Side-chain swaps in a minibinder against a Nesterenkonia amidohydrolase family protein

The target was a nicotinamide-nucleotide amidohydrolase family protein from Nesterenkonia.

Target sequence: MSPNRDDIELIQRMGHRGISLATAESLTAGALAARIAEVPGASVALLGGVIAYCNEVKQETLGVDSGLLEEKGAVDGEVAAQMAAGAAAACHAGIGVSTTGVAGPEPHQGKPVGTVYVGISADARVVGRYRLSLPEDCAECPAEEGLAGYRLLELDGDRASIRQASVEAALKLVRDLLHTEPAGLPEAP

Starting binder: SMTQEELVDKIYILLYRFYRAVDAGDEERAARLAEILLELIEESEDPRFEEIYEYIEEFRARYLAKQ

In silico complex, binder last:
């Protein structure tokens, strides 16, 4: 299967900039990382990922707050943002991206089928170097140093199409984050 | 001792903190970060920081003139 042209451009841009990526995947269960790995030379950007299919892995491996998981459940924007940051920390990547949502056929924890959060994080080094900011349609979440946030999707279709659309949306969020090229000078006060 | 890569990474982390302090109006914190940044950038001898060095130096000068 030939890699997608947008995926090739993303990986090349990340490699050129020395920016690495890690994935945290719930509903996509490795399909996001596999999609990225279709690009020849993906290792210039993709360092690794965690399939965090259960809450224990989200909590213990990715460091997602247990109180948040108890209160909101796994299908939540702040959970997605923490998953992204946790995968980036675990893999020592500059950017993390995550997926958590309801692929169906049944609703989950009061959320309808097709409810998907894509989380994103970037560490202080990458944010400082490239003066990154979240896309306008992202909700901002707390971050110790750097940025974190998420995008909510309301997807239609069956389980397979929802999982595939989640992969596309995660890659689009990474592209959107990196679309803001710095001017010749860093933005300074 | 710090490798060149580690020094450059540290500079970028401190730049993030500096911009955040300026955006928040915390001029005292920004000035403290400016002092550290100027030293590290000089130590790096890395030309990519030339323009930001001048900006930080001007920020520090303006801050000191207010004291």
């Amino acid at each position: 299967m030939s890699p997608n042209r947008d995926d090739i451009e993303l990986i090349q841009r990340m490699g050129h900039r020395g920016i690495s990526l890690a994935t945290a995947e719930s509903l996509t269960a490795g399909a996001l990382a596999a999609r990225i790995a279709e690009v020849p030379g993906a290792s210039v950007a993709l360092l690794g990922g965690v399939i965090a299919y259960c809450n224990e892995v989200k909590q213990e491996t990715l460091g997602v707050d247990s109180g948040l998981l108890e209160e909101k459940g796994a299908v939540d924007g702040e959970v997605a943002a923490q998953m992204a940051a946790g995968a980036a920390a675990a893999c020592h990547a500059g950017i993390g991206v995550s997926t958590t949502g309801v692929a169906g056929p049944e609703p989950h924890q009061g959320k309808p089928v097709g409810t998907v959060y894509v989380g994103i994080s970037a560490d202080a080094r990458v944010v400082g170097r490239y003066r990154l900011s979240l896309p306008e349609d992202c909700a901002e979440c707390p971050a110790e140093e750097g940025l974190a946030g998420y995008r909510l999707l309301e997807l239609d279709g069956d389980r397979a199409s929802i999982r595939q659309a989640s992969v596309e949306a995660a890659l689009k969020l990474v592209r959107d984050l990196l679309h803001t090229e710095p001017a010749g000078l860093p933005e300074a006060p | 001792s710090m490798t060149q890569e580690e020094l450059v990474d540290k500079i970028y982390i401190l730049l993030y903190r500096f911009y955040r302090a300026v955006d928040a109006g915390d001029e005292e914190r920004a000035a403290r970060l400016a002092e550290i940044l100027l030293e590290l950038i000089e130590e790096s001898e890395d030309p990519r920081f030339e323009e930001i060095y001048e900006y930080i130096e001007e920020f520090r000068a303006r801050y000191l003139a207010k004291q």

All outcomes were judged from predicted structures of the interface, so both are computed rather than measured.

The first mutant carried Y12D, Y16F and D23W in binder helix 1 and E51V in helix 3. The starting design had no reliable placement on the target, so the old residues had no assignable contacts. The mutant underperformed it in silico and also lacked a clear placement, leaving the result unexplained.

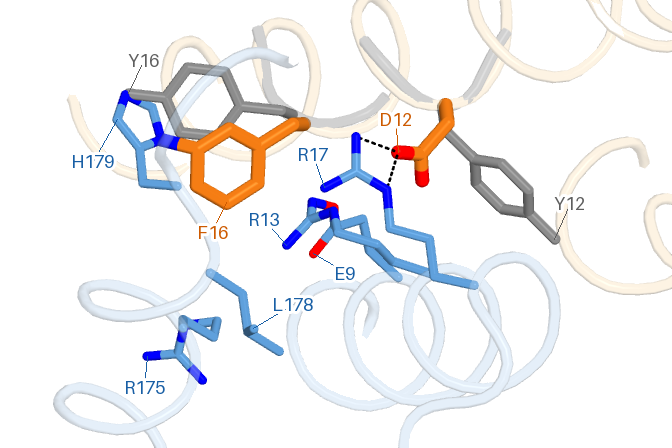
Overlay of Y16F and Y12D near target Glu9, Arg13 and Arg175, with old side chains gray, new ones orange and target residues blue. The close-ups each come from a single predicted structure, whose polar contacts are dashed; the description keeps to bonds found in a majority of the models.

The swaps D9N, F18L and R20S in helix 1 and I52A in helix 3 were also made in the starting design, at positions with no known partners. This mutant came out behind in the prediction. No dependable complex emerged to show why, and the start remained the working design.

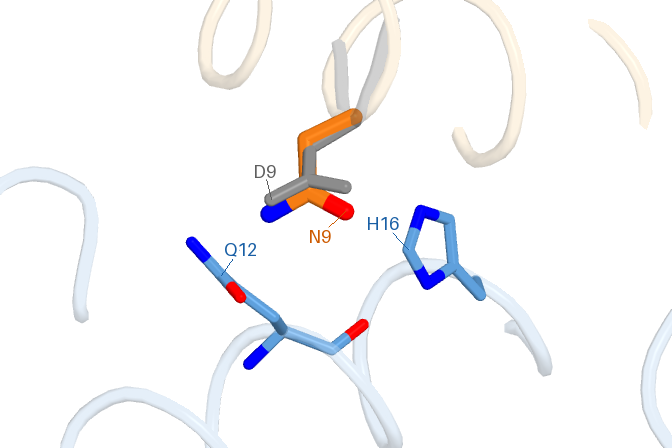
Overlay of D9N near target Gln12 and His16.

The next mutant combined Y16F and D23K in helix 1 with R62K and K66R in helix 3, again replacing residues without defined contacts. It outperformed the start in silico and became the working design. The binder now had a credible position, with Phe16 against target Ala124, Val127, Glu145 and Gly146. Binder Arg66 lay against target Pro189 and hydrogen-bonded to its backbone, Lys62 grazed target Ala188 and Pro189, and Lys23 had no consistent partner. A ring without a hydroxyl may suit the largely nonpolar patch, but Y16F had also appeared in the first mutant and could not be credited alone.

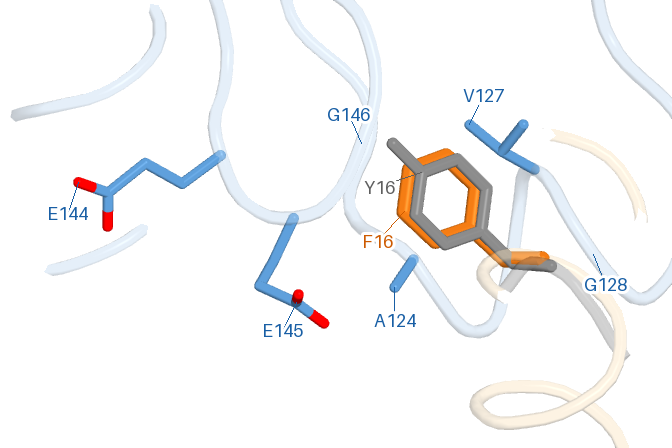
Y16F beside target Ala124, Val127, Glu145 and Gly146.

I13R, F16R, K23D and Y55F followed. Binder Ile13 had rested on target Ala124 and Arg125, next to the Phe16 patch, while Lys23 was free. Tyr55 in helix 3 had met target Leu185 and Pro186, hydrogen-bonding to the latter's backbone. The mutant came out far behind the working design in the prediction and could not be placed reliably. Charges at two hydrophobic positions, or the missing tyrosine hydroxyl, may have been responsible.

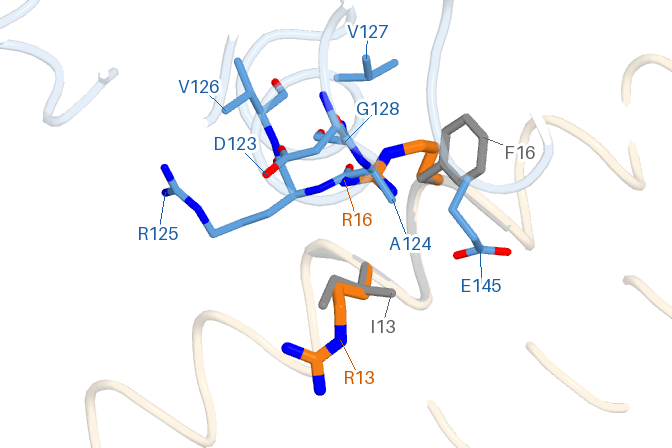
F16R and I13R overlaid near target Ala124, Arg125, Val127 and Glu145.

D9N, F16W and Y19F altered the same phenylalanine and two other helix 1 residues: Asp9, which touched target Arg125, and Tyr19, which touched target Arg131 and Leu185. In silico, this mutant underperformed by a wide margin, with no trustworthy contacts. Tryptophan may have been too large for the Phe16 site, although its effect was not isolated.

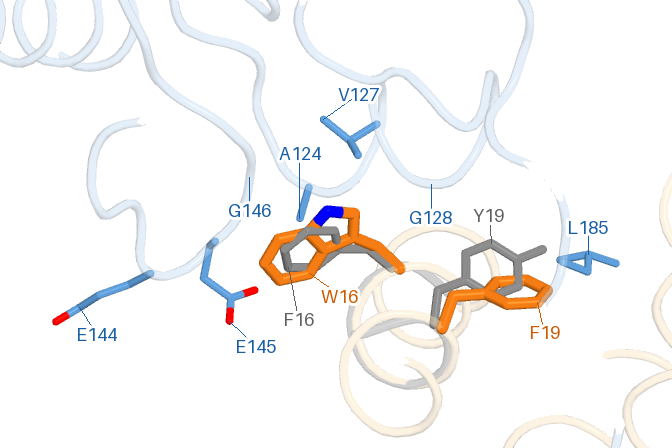
F16W and Y19F overlaid near target Val127, Glu145 and Leu185.

Another mutant carried D9Q, F16Q, R20Y and F59Y. Besides the Asp9 and Phe16 contacts, these swaps involved binder Arg20, hydrogen-bonded to the backbone of target Ala143, Glu144 and Gly146, and Phe59 in helix 3, which leaned on target Pro189. The prediction put it far behind, without a settled binding mode. Glutamine probably replaced the ring poorly, and tyrosine could not offer arginine's several hydrogen-bond donors.

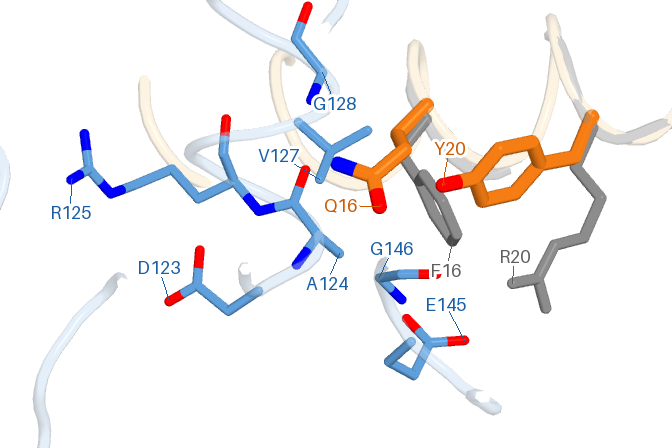
F16Q and R20Y overlaid near target Ala124, Val127, Glu145 and Gly146.

E5K, L15F and V22L all lay in helix 1, where Glu5 and Leu15 had no lasting contacts and Val22 touched target Pro186. The mutant far outperformed the working design in silico and replaced it. Phe15 reached target Gly128, Arg131 and Leu185, Leu22 met target Pro189, and Lys5 stayed unengaged. Elsewhere, binder Glu51 took over packing against target Leu185 from Tyr19 and Ile52, and binder Tyr55 gained target Ala188. Binder Glu27 left target Pro189, while Glu58 approached the like-charged target Glu187. The larger ring at position 15 plausibly filled a gap, though the swaps were only tested together.

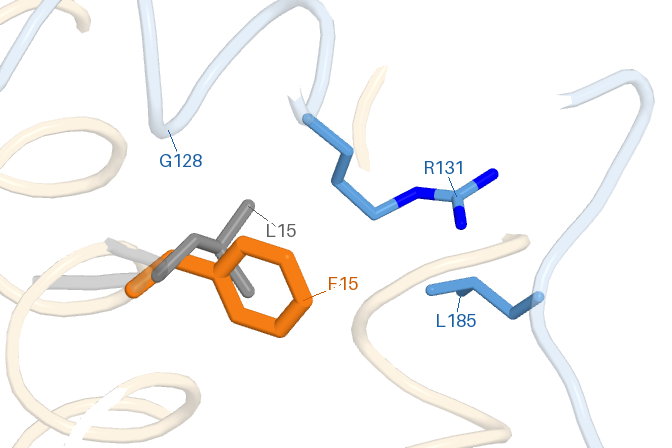
L15F beside target Gly128, Arg131 and Leu185.

I13V, R17K and Y19D were made on this background. Binder Ile13 had contacted target Ala124 and Arg125, Arg17 had formed a salt bridge with target Glu145, and Tyr19 had brushed target Pro186. The mutant came out behind in the prediction. Val13 kept the same partners and binder Tyr12 gained target Gly128, but Lys17 scarcely reached Glu145 and Asp19 held no stable contact. Loss of the salt bridge with the shorter lysine was a likely cost.

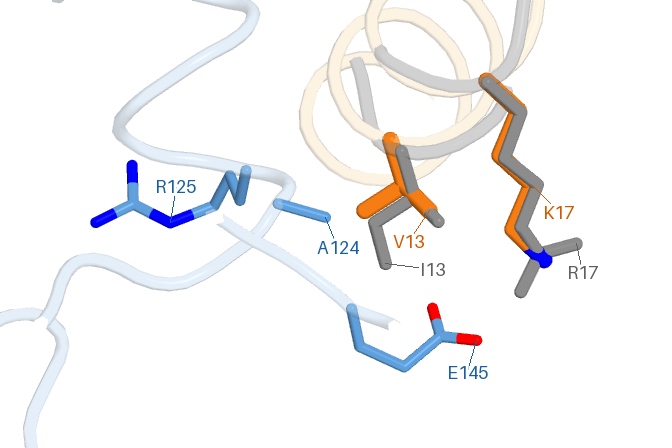
I13V and R17K beside target Ala124, Arg125 and Glu145.

The swaps F15E, R17N and R20M replaced the binder's ring against target Gly128, Arg131 and Leu185, its salt bridge to Glu145, and its donor to the backbone of Ala143 and Glu144. The mutant underperformed heavily in silico, and its position became uncertain. None of the new side chains resembled its predecessor, so both packing and polar anchoring probably suffered.

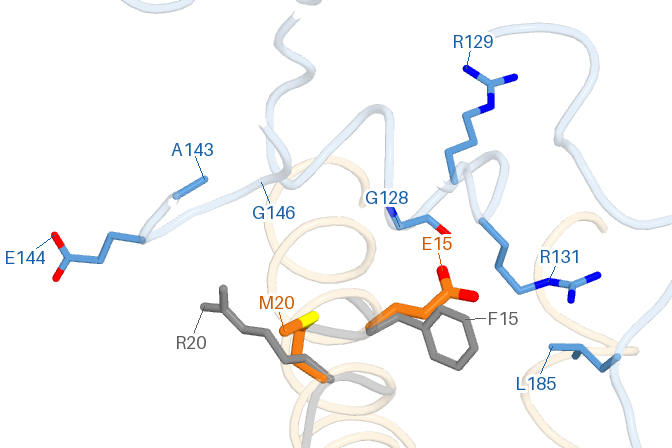
R20M and F15E overlaid near target Arg131, Ala143, Glu144 and Leu185.

Y12Q, I13Q, E51M and K62F spanned both contacting helices. Binder Tyr12 had lain on target Arg125 and Arg129, Ile13 on target Ala124 and Arg125, and Glu51 on target Leu185. Binder Lys62 had engaged the target's tail through a salt bridge to Glu187, a backbone hydrogen bond to Ala188 and contact with Pro189. This mutant fell far behind in the prediction and yielded no credible complex. Phenylalanine could make neither of the lysine's polar interactions, and the glutamines may have packed less well.

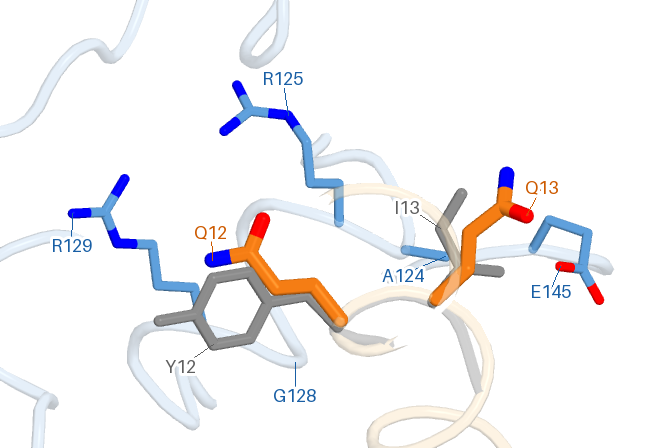
Y12Q and I13Q overlaid near target Ala124, Arg125 and Arg129.

Y12Q was then combined with F16V and I52S. Binder Tyr12 still faced the two target arginines and Phe16 the patch around target Val127, whereas Ile52 only skimmed target Leu185. In silico, the mutant underperformed greatly and had no dependable placement. Removing two aromatic rings likely left too little surface against the target helix.

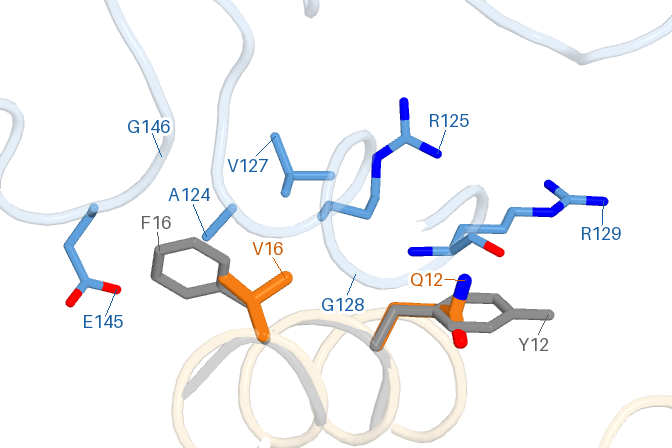
F16V and Y12Q overlaid near target Arg125, Val127, Arg129 and Glu145.

A further mutant carried R20M, L22Y, E51D and I52V. Binder Arg20 had bonded to the target backbone at Ala143 and Glu144, Leu22 had touched target Pro189, and Glu51 and, marginally, Ile52 had met target Leu185. It came out far behind in the prediction, with no assignable contacts. Methionine's inability to replace the arginine's hydrogen bonds was one plausible cause, and crowding by Tyr22 another.

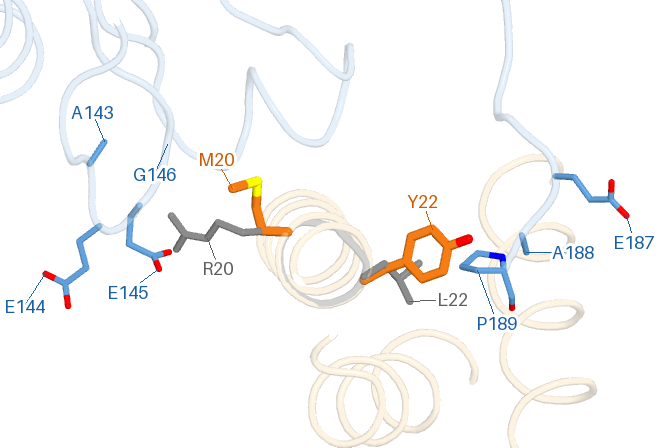
R20M and L22Y overlaid near target Ala143, Glu144 and Pro189.

Y12F, F15L and K62E changed the binder residues facing target Arg125 and Arg129, the patch around target Arg131, and target Glu187, respectively. The mutant markedly underperformed in silico and lacked a well-defined position. Glu62 would be expected to repel Glu187, and Leu15 had earlier made no lasting contact. The role of the Tyr12 hydroxyl could not be separated from these effects.

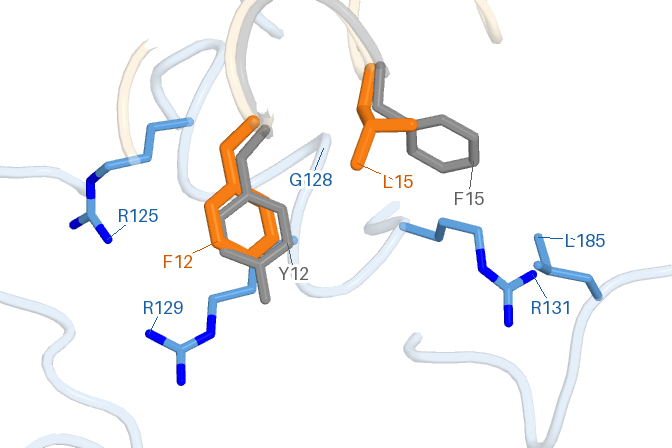
Y12F and F15L overlaid near target Arg125, Arg129, Arg131 and Leu185.

Y12D, F15E and E51Y placed acids where binder Tyr12 and Phe15 had met target arginines, and a ring where Glu51 had met target Leu185. The prediction left this mutant far behind, with no reliable arrangement. Opposite charge apparently did not make up for aromatic packing, although Tyr51 may also have contributed.

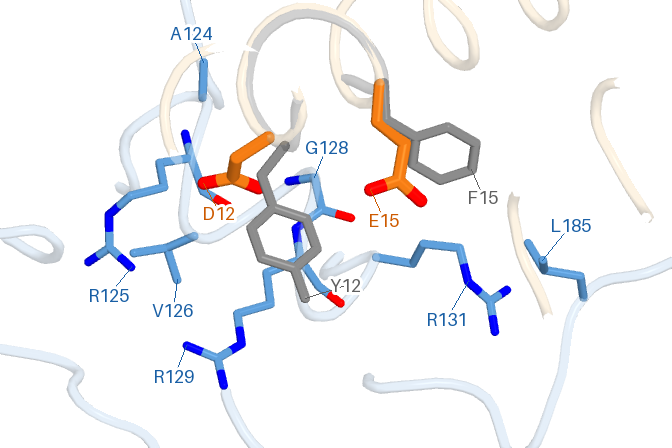
Y12D and F15E overlaid near target Arg125, Arg129 and Arg131.

I13V was next joined by R48E and F49L in helix 3. Binder Ile13 had touched target Ala124 and Arg125, Arg48 had sat near the like-charged target Arg129, and Phe49 had no persistent partner. The mutant outperformed the working design in silico and was carried forward. Val13 retained both contacts, Glu48 only grazed Arg129, and Leu49 remained unengaged. Because I13V had also occurred in a mutant that fell behind, relief of repulsion at position 48 seemed the likelier reason, though it was not isolated.

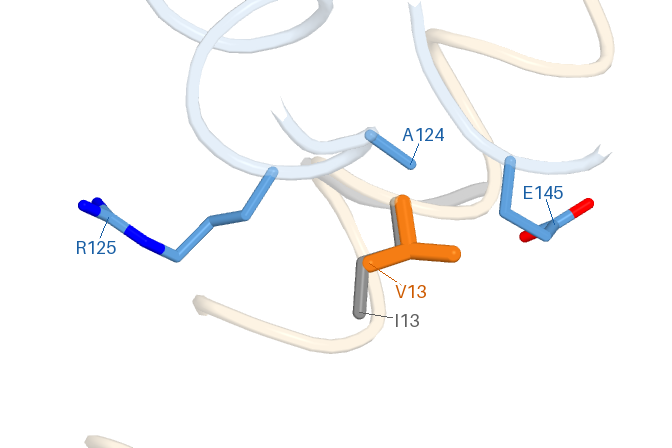
I13V beside target Ala124, Arg125 and Glu145.

This last mutant was the best overall and came out far ahead of the start in the prediction, with a confidently modelled interface. It carried E5K, I13V, L15F, Y16F, V22L, D23K, R48E, F49L, R62K and K66R.

Final binder: SMTQKELVDKIYVLFFRFYRALKAGDEERAARLAEILLELIEESEDPELEEIYEYIEEFRAKYLARQ

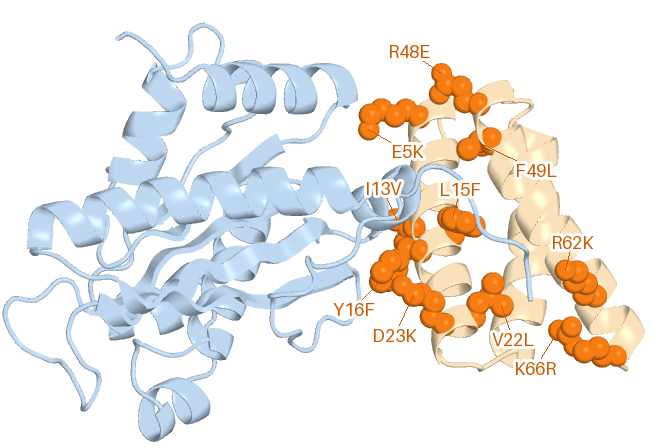
The final complex, with the target pale blue, the binder pale orange and side chains that differ from the start as orange spheres.

The predictions favored a binder whose helix 1 presented aromatic Tyr12, Phe15 and Phe16, with valine or isoleucine at position 13, to the target stretch from Ala124 to Arg131. Binder Tyr12 also hydrogen-bonded to target Arg129, and Asp9 lay against target Arg125. The target loop from Ala143 to Gly146 suited long, basic side chains, with binder Arg17 supplying a salt bridge and Arg20 bonding to the backbone. The target's tail, Leu185 to Pro189, was covered by binder Leu22, Glu51, Tyr55, Glu58 and Phe59, with Lys62 pairing with target Glu187. Although the swaps always came in groups, the predictions argued against replacing positions 12, 13 and 15 with charged or amide side chains, changing the size or charge of Phe16, removing Arg17, Arg20 or the positive charge at 62, and keeping a positive residue at 48 beside target Arg129.